Editing a Minibinder Against a SpoVT-AbrB Domain Protein

The target was a SpoVT-AbrB domain-containing protein from Fictibacillus.

Target sequence: MKIEINKKYCNEKGYFYLPAVWREEFSLQSGQAVQFLVDGENIMISKNQNKPKKRIIGKRGMLTIPHHIRMKLNHKLYRIFILQMEEKILLTPIL

Starting binder, a minibinder of 84 residues: SKRRRYIDYIKEQLSNLGITDPKTSENIAKALLDSVLGGKSSSEEMYNVLLSAIKSEGVELPKSITKHDIYDVADQVIPEVLND

Modelled complex:
């Protein structure tokens, strides 16, 4: 199931908050590691899969987009989707 | 306390730069936190504060650490502190 959350990711800010319900559903508590994968113009976020440098979910569910990805993105605003069955978060650009 | 939570959060981000000595990490985290609380809020300002604190502690970063990695630490501190 693909569920859009009410907030957008703004690349000028460089972060967004993952709602508590989805942090609980995916077992993504504060201090848990995630990874970021660029797929075309999209960004996929999932639980850490053996990457040496870890991204830690902040208090209140803050996820910060890696600087090297952020600087390469061509869009200001992204829709945030929950891919519930895959336990992933998908960011897609608003054209 | 909030201050302790912020310092511990920042110390965890500093470990991504290979800065794991508890006293060194504590001093750098305090410098970053105090700078944000003192009104610095841009990525560039915080990047420079972080570099200065690393230099003051006499730390040599591993050669694998890139400028992006340092920005990543700086960029995580600002919103975690200011949006609480």

All structures and binding outcomes below were computed predictions, and none was measured in an experiment.

1. The first variant carried Y47K, in helix 3 of the binder, where the tyrosine had no steady contact with the target. Predicted binding deteriorated sharply relative to the starting design. The variant could not be placed on the target with confidence. No lost contact explained this, but the aromatic ring may have supported the binder's own fold in a way that a charged lysine could not. The starting design remained the incumbent, the best design so far.

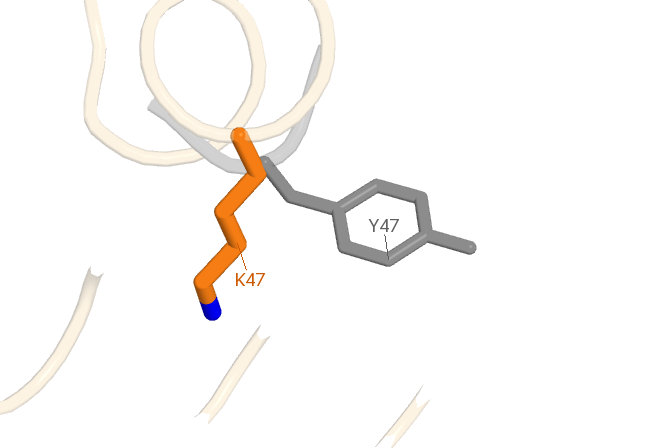
The Y47K site, with the old side chain in gray and the new one in orange; target residues, blue in these close-ups, are too distant to appear here. In every panel, a dashed line is a polar contact in that particular model; the description keeps to bonds found in a majority of the models.

2. The edit E80S shortened a glutamate in helix 4 that lay against target G58 and K59 and hydrogen-bonded to the K59 backbone. With this edit, predicted affinity slipped, and no reliable binding pose emerged. Serine can form hydrogen bonds, but it was probably too short to reach the target's loop, and it gave up a negative charge beside a basic region. E80 was retained.

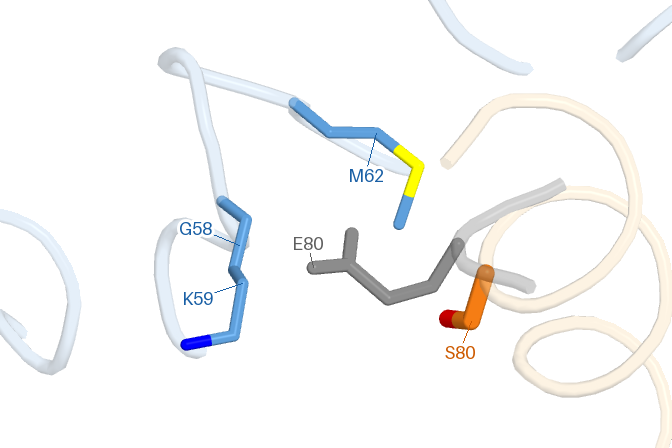
E80S with target G58, K59 and M62.

3. Y71N replaced a helix 4 tyrosine that rested against target H67. Once N71 was in the sequence, the expected affinity was lower. The position of the binder on the target became uncertain. A broad aromatic ring can cover the face of a histidine, and the small, polar asparagine was presumably a poor substitute. The incumbent stood.

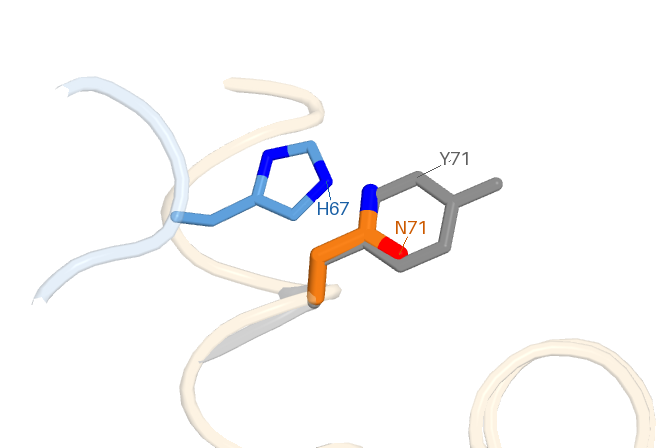
Y71N with target H67.

4. E12I changed a glutamate in helix 1 that packed against I56, on a strand of the target. Of the two designs, the better predicted binder was the variant, by a wide margin. I12 still touched I56, while binder Y9 now also met I56 and binder N16 settled against target K53 and K54. Binder D69 lost its packing against K53 but kept its salt bridge. The likely reason for the gain was a better chemical match, since a branched hydrocarbon could cover the target's isoleucine without shielding a charge from water. The variant became the incumbent.

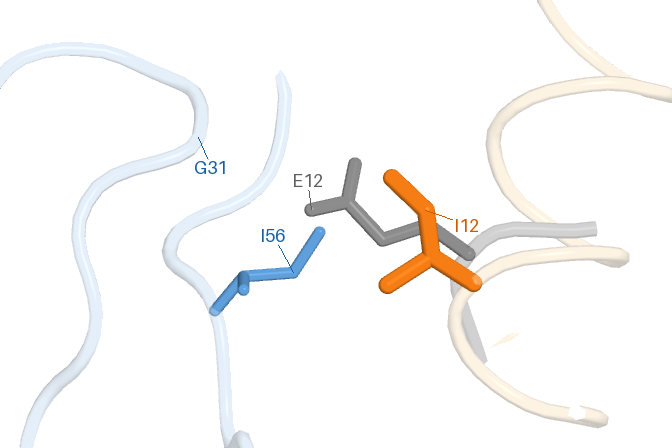
E12I with target G31 and I56.

5. D75E lengthened a helix 4 aspartate that formed a salt bridge with target R70. The prediction for this edit was weaker binding. E75 kept the salt bridge, and binder D84 gained packing against target R60, so the contacts did not account for the decline. The extra methylene may have made the same ion pair more costly to hold in place. D75 stayed.

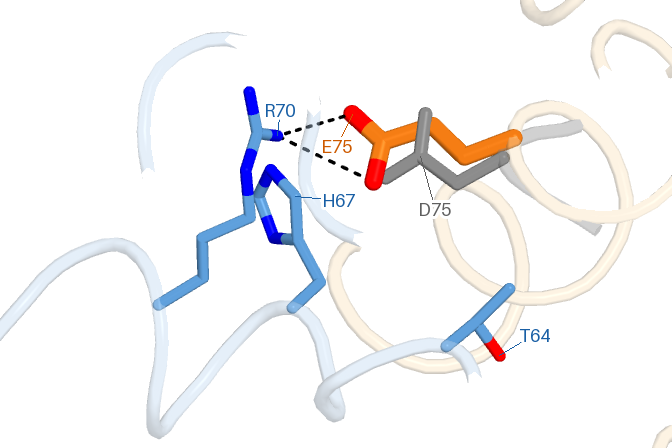
D75E with target T64, H67 and R70.

6. The next variant combined N16Q, D72Q and N83D. In helix 1, binder N16 packed against target K53 and K54 and hydrogen-bonded to the K54 backbone. In helix 4, D72 paired with target R55 and hydrogen-bonded to the backbone of H67, while N83 bonded to target Y15 and Y17 and made a backbone hydrogen bond with R60. Modeling suggested that the binder lost much of its affinity upon these edits. It no longer had a well-defined pose. Lengthening one amide, neutralizing an acid and removing a side-chain hydrogen-bond donor could each have disturbed the fit, and their effects could not be separated. None was kept.

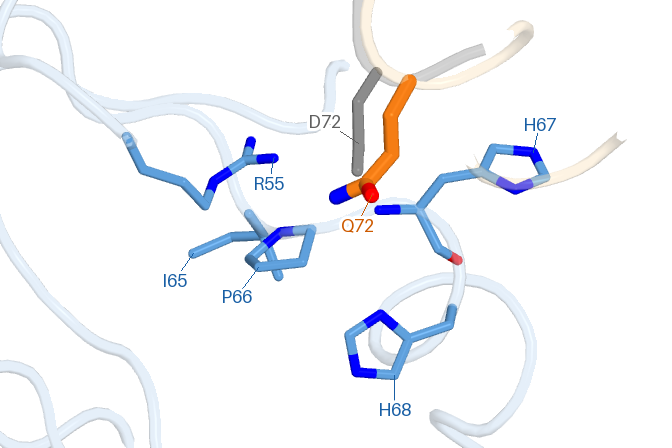
D72Q, with the variant laid onto the incumbent's pose, beside target R55, I65, P66, H67 and H68.

7. D69E, Q76E and P79I were made together in helix 4. Binder D69 formed a salt bridge with target K53, Q76 lay against target T64, and P79 against target Y15 and M62. Computed binding deteriorated greatly, and the model gave no dependable arrangement of the complex. The new charge at 76 may have sat badly near nonpolar target residues, or replacing the proline may have altered the shape of the helix end. No single edit could be blamed, and the incumbent was unchanged.

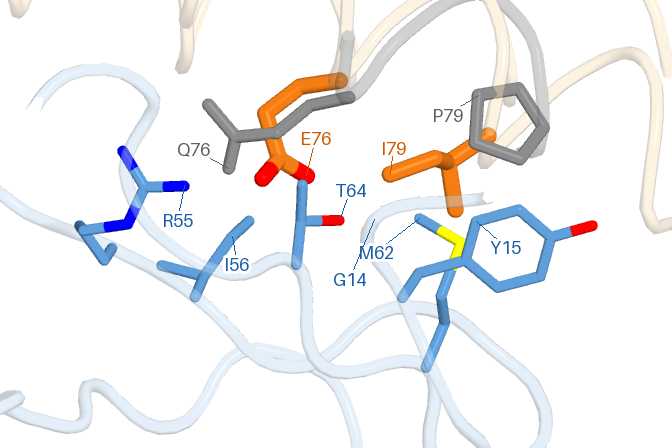
P79I and Q76E, with the variant laid onto the incumbent's pose, beside target G14, Y15, R55, I56, M62 and T64.

8. Y6Q replaced a helix 1 tyrosine that made no lasting contact with the target. Predicted affinity was essentially preserved. Q6 also stayed clear of the target, which suggested that neither the interface nor the fold depended much on this ring. With no clear advantage, the variant did not displace the incumbent.

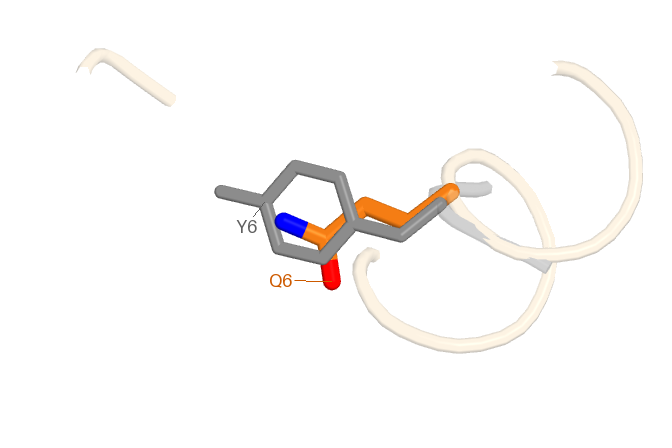
Y6Q, with no target residue near enough to be drawn.

9. N83M exchanged the asparagine near the end of helix 4, which hydrogen-bonded to target Y15 and Y17 and, through the backbone, to R60. With methionine in place, the modeled affinity was lower. The backbone bond to R60 survived, but the bonds to the tyrosines disappeared. Their hydroxyl groups apparently needed a polar partner more than added nonpolar bulk. N83 was retained.

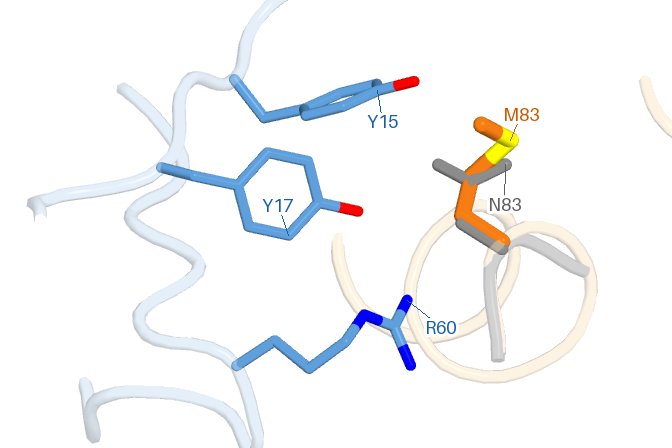
N83M with target Y15, Y17 and R60.

10. D72F put an aromatic ring in place of the helix 4 aspartate that bridged to target R55 and hydrogen-bonded to the H67 backbone. Between incumbent and variant, the prediction strongly favored the incumbent. The variant could not be docked with any certainty. Phenylalanine could supply neither the charge nor the hydrogen bond, and it may also have crowded the site. The result was consistent with variant 6, which had likewise removed this carboxylate, though alongside other edits.

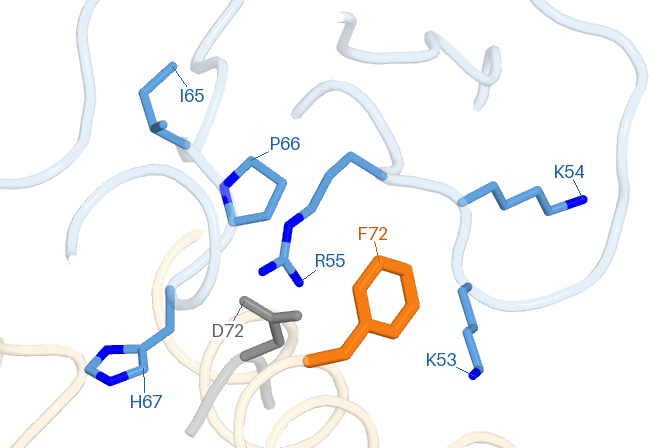
D72F with target K53, K54, R55, I65, P66 and H67.

11. Y6Q returned in helix 1, now with E45A and S52K in helix 3. None of the original residues touched the target steadily. The computed verdict was better binding. The new residues made no steady contacts either; elsewhere, binder E80 gained packing against target M62, and binder N16 lost its packing against K53 and K54. These shifts gave no clear explanation. Y6Q alone had been neutral, so the helix 3 edits may have helped indirectly, perhaps because alanine and lysine both suit a helix, but neither was tested alone. All three edits entered the incumbent.

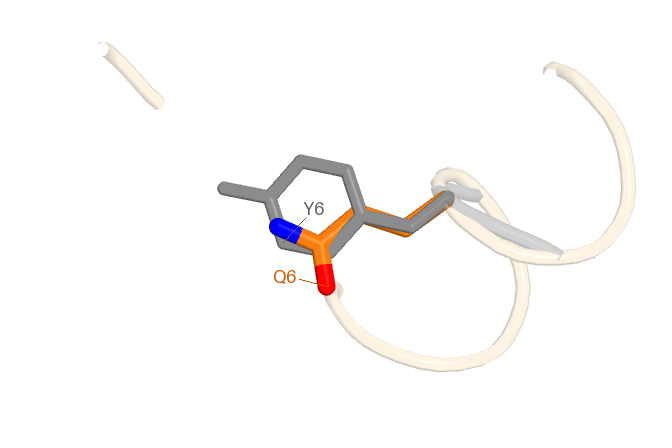
The Y6Q site of this variant, with no target residue within drawing range.

12. This variant carried I65A, D69E and D84P. Binder I65, in a loop, only grazed target K53; D69, in helix 4, packed against that lysine and formed a salt bridge with it; and the terminal D84 paired with target K59. Modeling indicated a large loss of affinity. A65 had no steady target contact, and E69 kept the salt bridge without the packing. P84 merely brushed K59 and R60, and binder E80 lost its contact with target M62. Loss of the terminal ion pair, a looser fit at K53 or poorer packing within the binder could each have contributed. The edits were discarded.

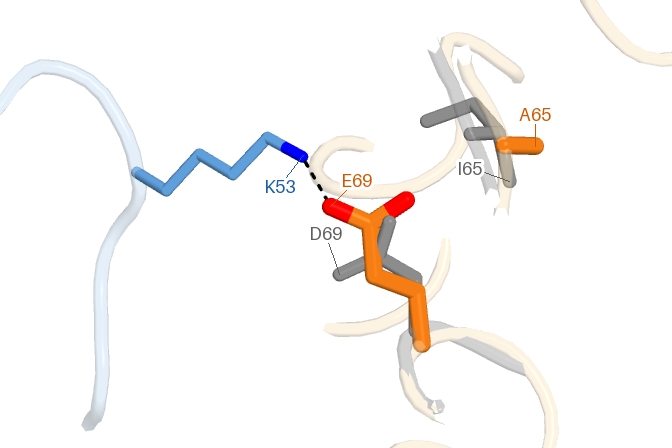
D69E and I65A with target K53.

13. D75E was made again, on the newer incumbent, where the aspartate still paired with target R70. Predicted binding deteriorated, and once more the salt bridge remained. The same result in two backgrounds suggested that this site was sensitive to side-chain length as well as charge. D75 was kept.

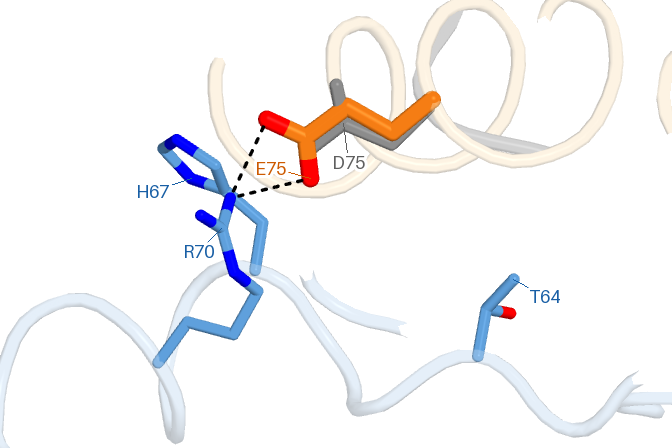
D75E in the newer background, with target T64, H67 and R70.

14. Q76F replaced the helix 4 glutamine that lay against target T64. With this edit, predicted affinity climbed steeply. F76 packed against target I56 and M62 instead. In helix 1, binder Y9 gained hydrogen bonds to target S30 and the G31 backbone, along with packing against G31. The ring probably covered a nonpolar patch that glutamine had left underused, joining binder I12 around I56 and helping to seat both helices. This variant became the incumbent.

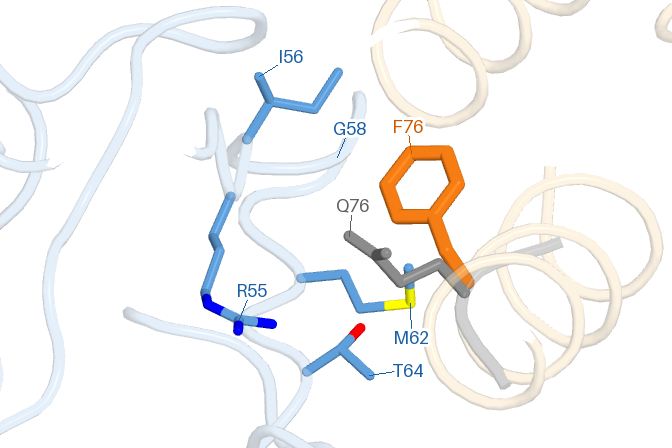
Q76F with target R55, I56, G58, M62 and T64.

15. R5E reversed the charge of a helix 1 arginine that packed against target K59, placing like charges close together. Once E5 was in the sequence, the expected affinity was lower. Yet the glutamate kept the packing and formed a salt bridge with K59, and binder F76 gained contact with target G58. The contacts therefore did not explain the outcome. An exposed ion pair often contributes little, because water competes for both partners, and the arginine may have had a role within the binder. R5 stayed.

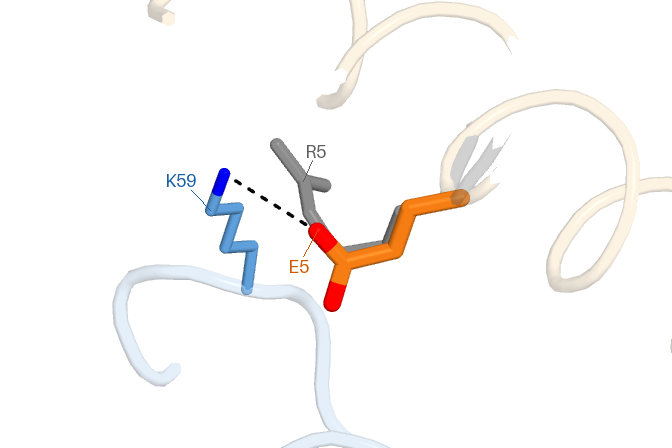
R5E with target K59.

16. Q13L, D75E and E80K were combined. Binder Q13, in helix 1, hydrogen-bonded to the backbone of target K54. In helix 4, D75 paired with target R70, while E80 lay against G58 and bonded to the K59 backbone. Of the two designs, the incumbent was by far the better predicted binder, and the variant had no trustworthy pose. Leucine could not make the side-chain hydrogen bond, and lysine brought positive charge toward target K59 and R60. D75E had also been unfavorable alone, so the loss could not be assigned to any one edit. None was carried forward.

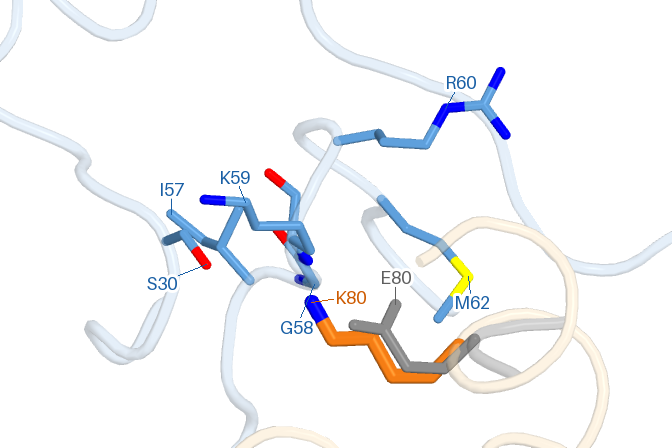
E80K, with the variant laid onto the incumbent's pose, beside target S30, I57, G58, K59, R60 and M62.

The best design overall was variant 14, which carried Y6Q, E12I, E45A, S52K and Q76F. It had a confidently modeled interface and was predicted to bind far better than the starting design.

Final sequence: SKRRRQIDYIKIQLSNLGITDPKTSENIAKALLDSVLGGKSSSEAMYNVLLKAIKSEGVELPKSITKHDIYDVADFVIPEVLND

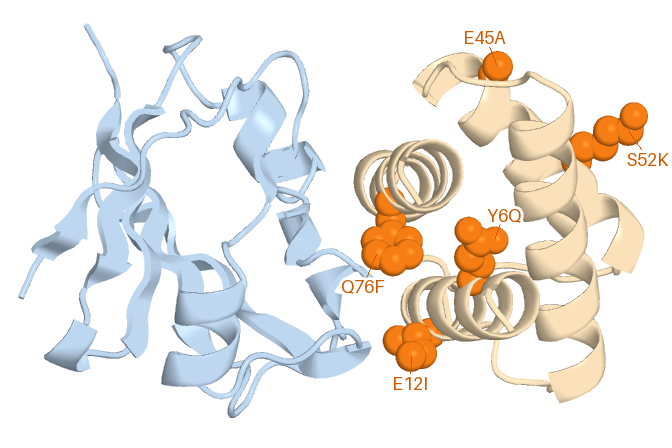
The final complex, with the target in pale blue, the binder in pale orange and the side chains that differ from the start as orange spheres.

For this target, the predictions favored a nonpolar center bordered by closely fitted polar groups, supplied by binder helices 1 and 4. The largest gains came from isoleucine at binder position 12 and phenylalanine at 76, which covered target I56 and, in the case of F76, M62. Binder Y9 and P79 adjoined this center, and the ring of Y71 was preferred to asparagine against target H67.

Around the center, the models favored aspartates at binder positions 72 and 75 for target R55 and R70, glutamate at 80 for the K59 backbone, and asparagine at 83 for target Y15 and Y17. Binder D69 paired with target K53, and Q13 and N16 bonded to the K54 backbone, although these were edited only in combinations. The predictions argued against nonpolar replacements at 72 and 83, a longer acid at 75, a short side chain at 80 and a lysine in place of binder Y47, even though that residue had no steady target contact. Nor did they reward charge matching alone: glutamate at binder position 5 added a salt bridge and was still predicted to bind less well.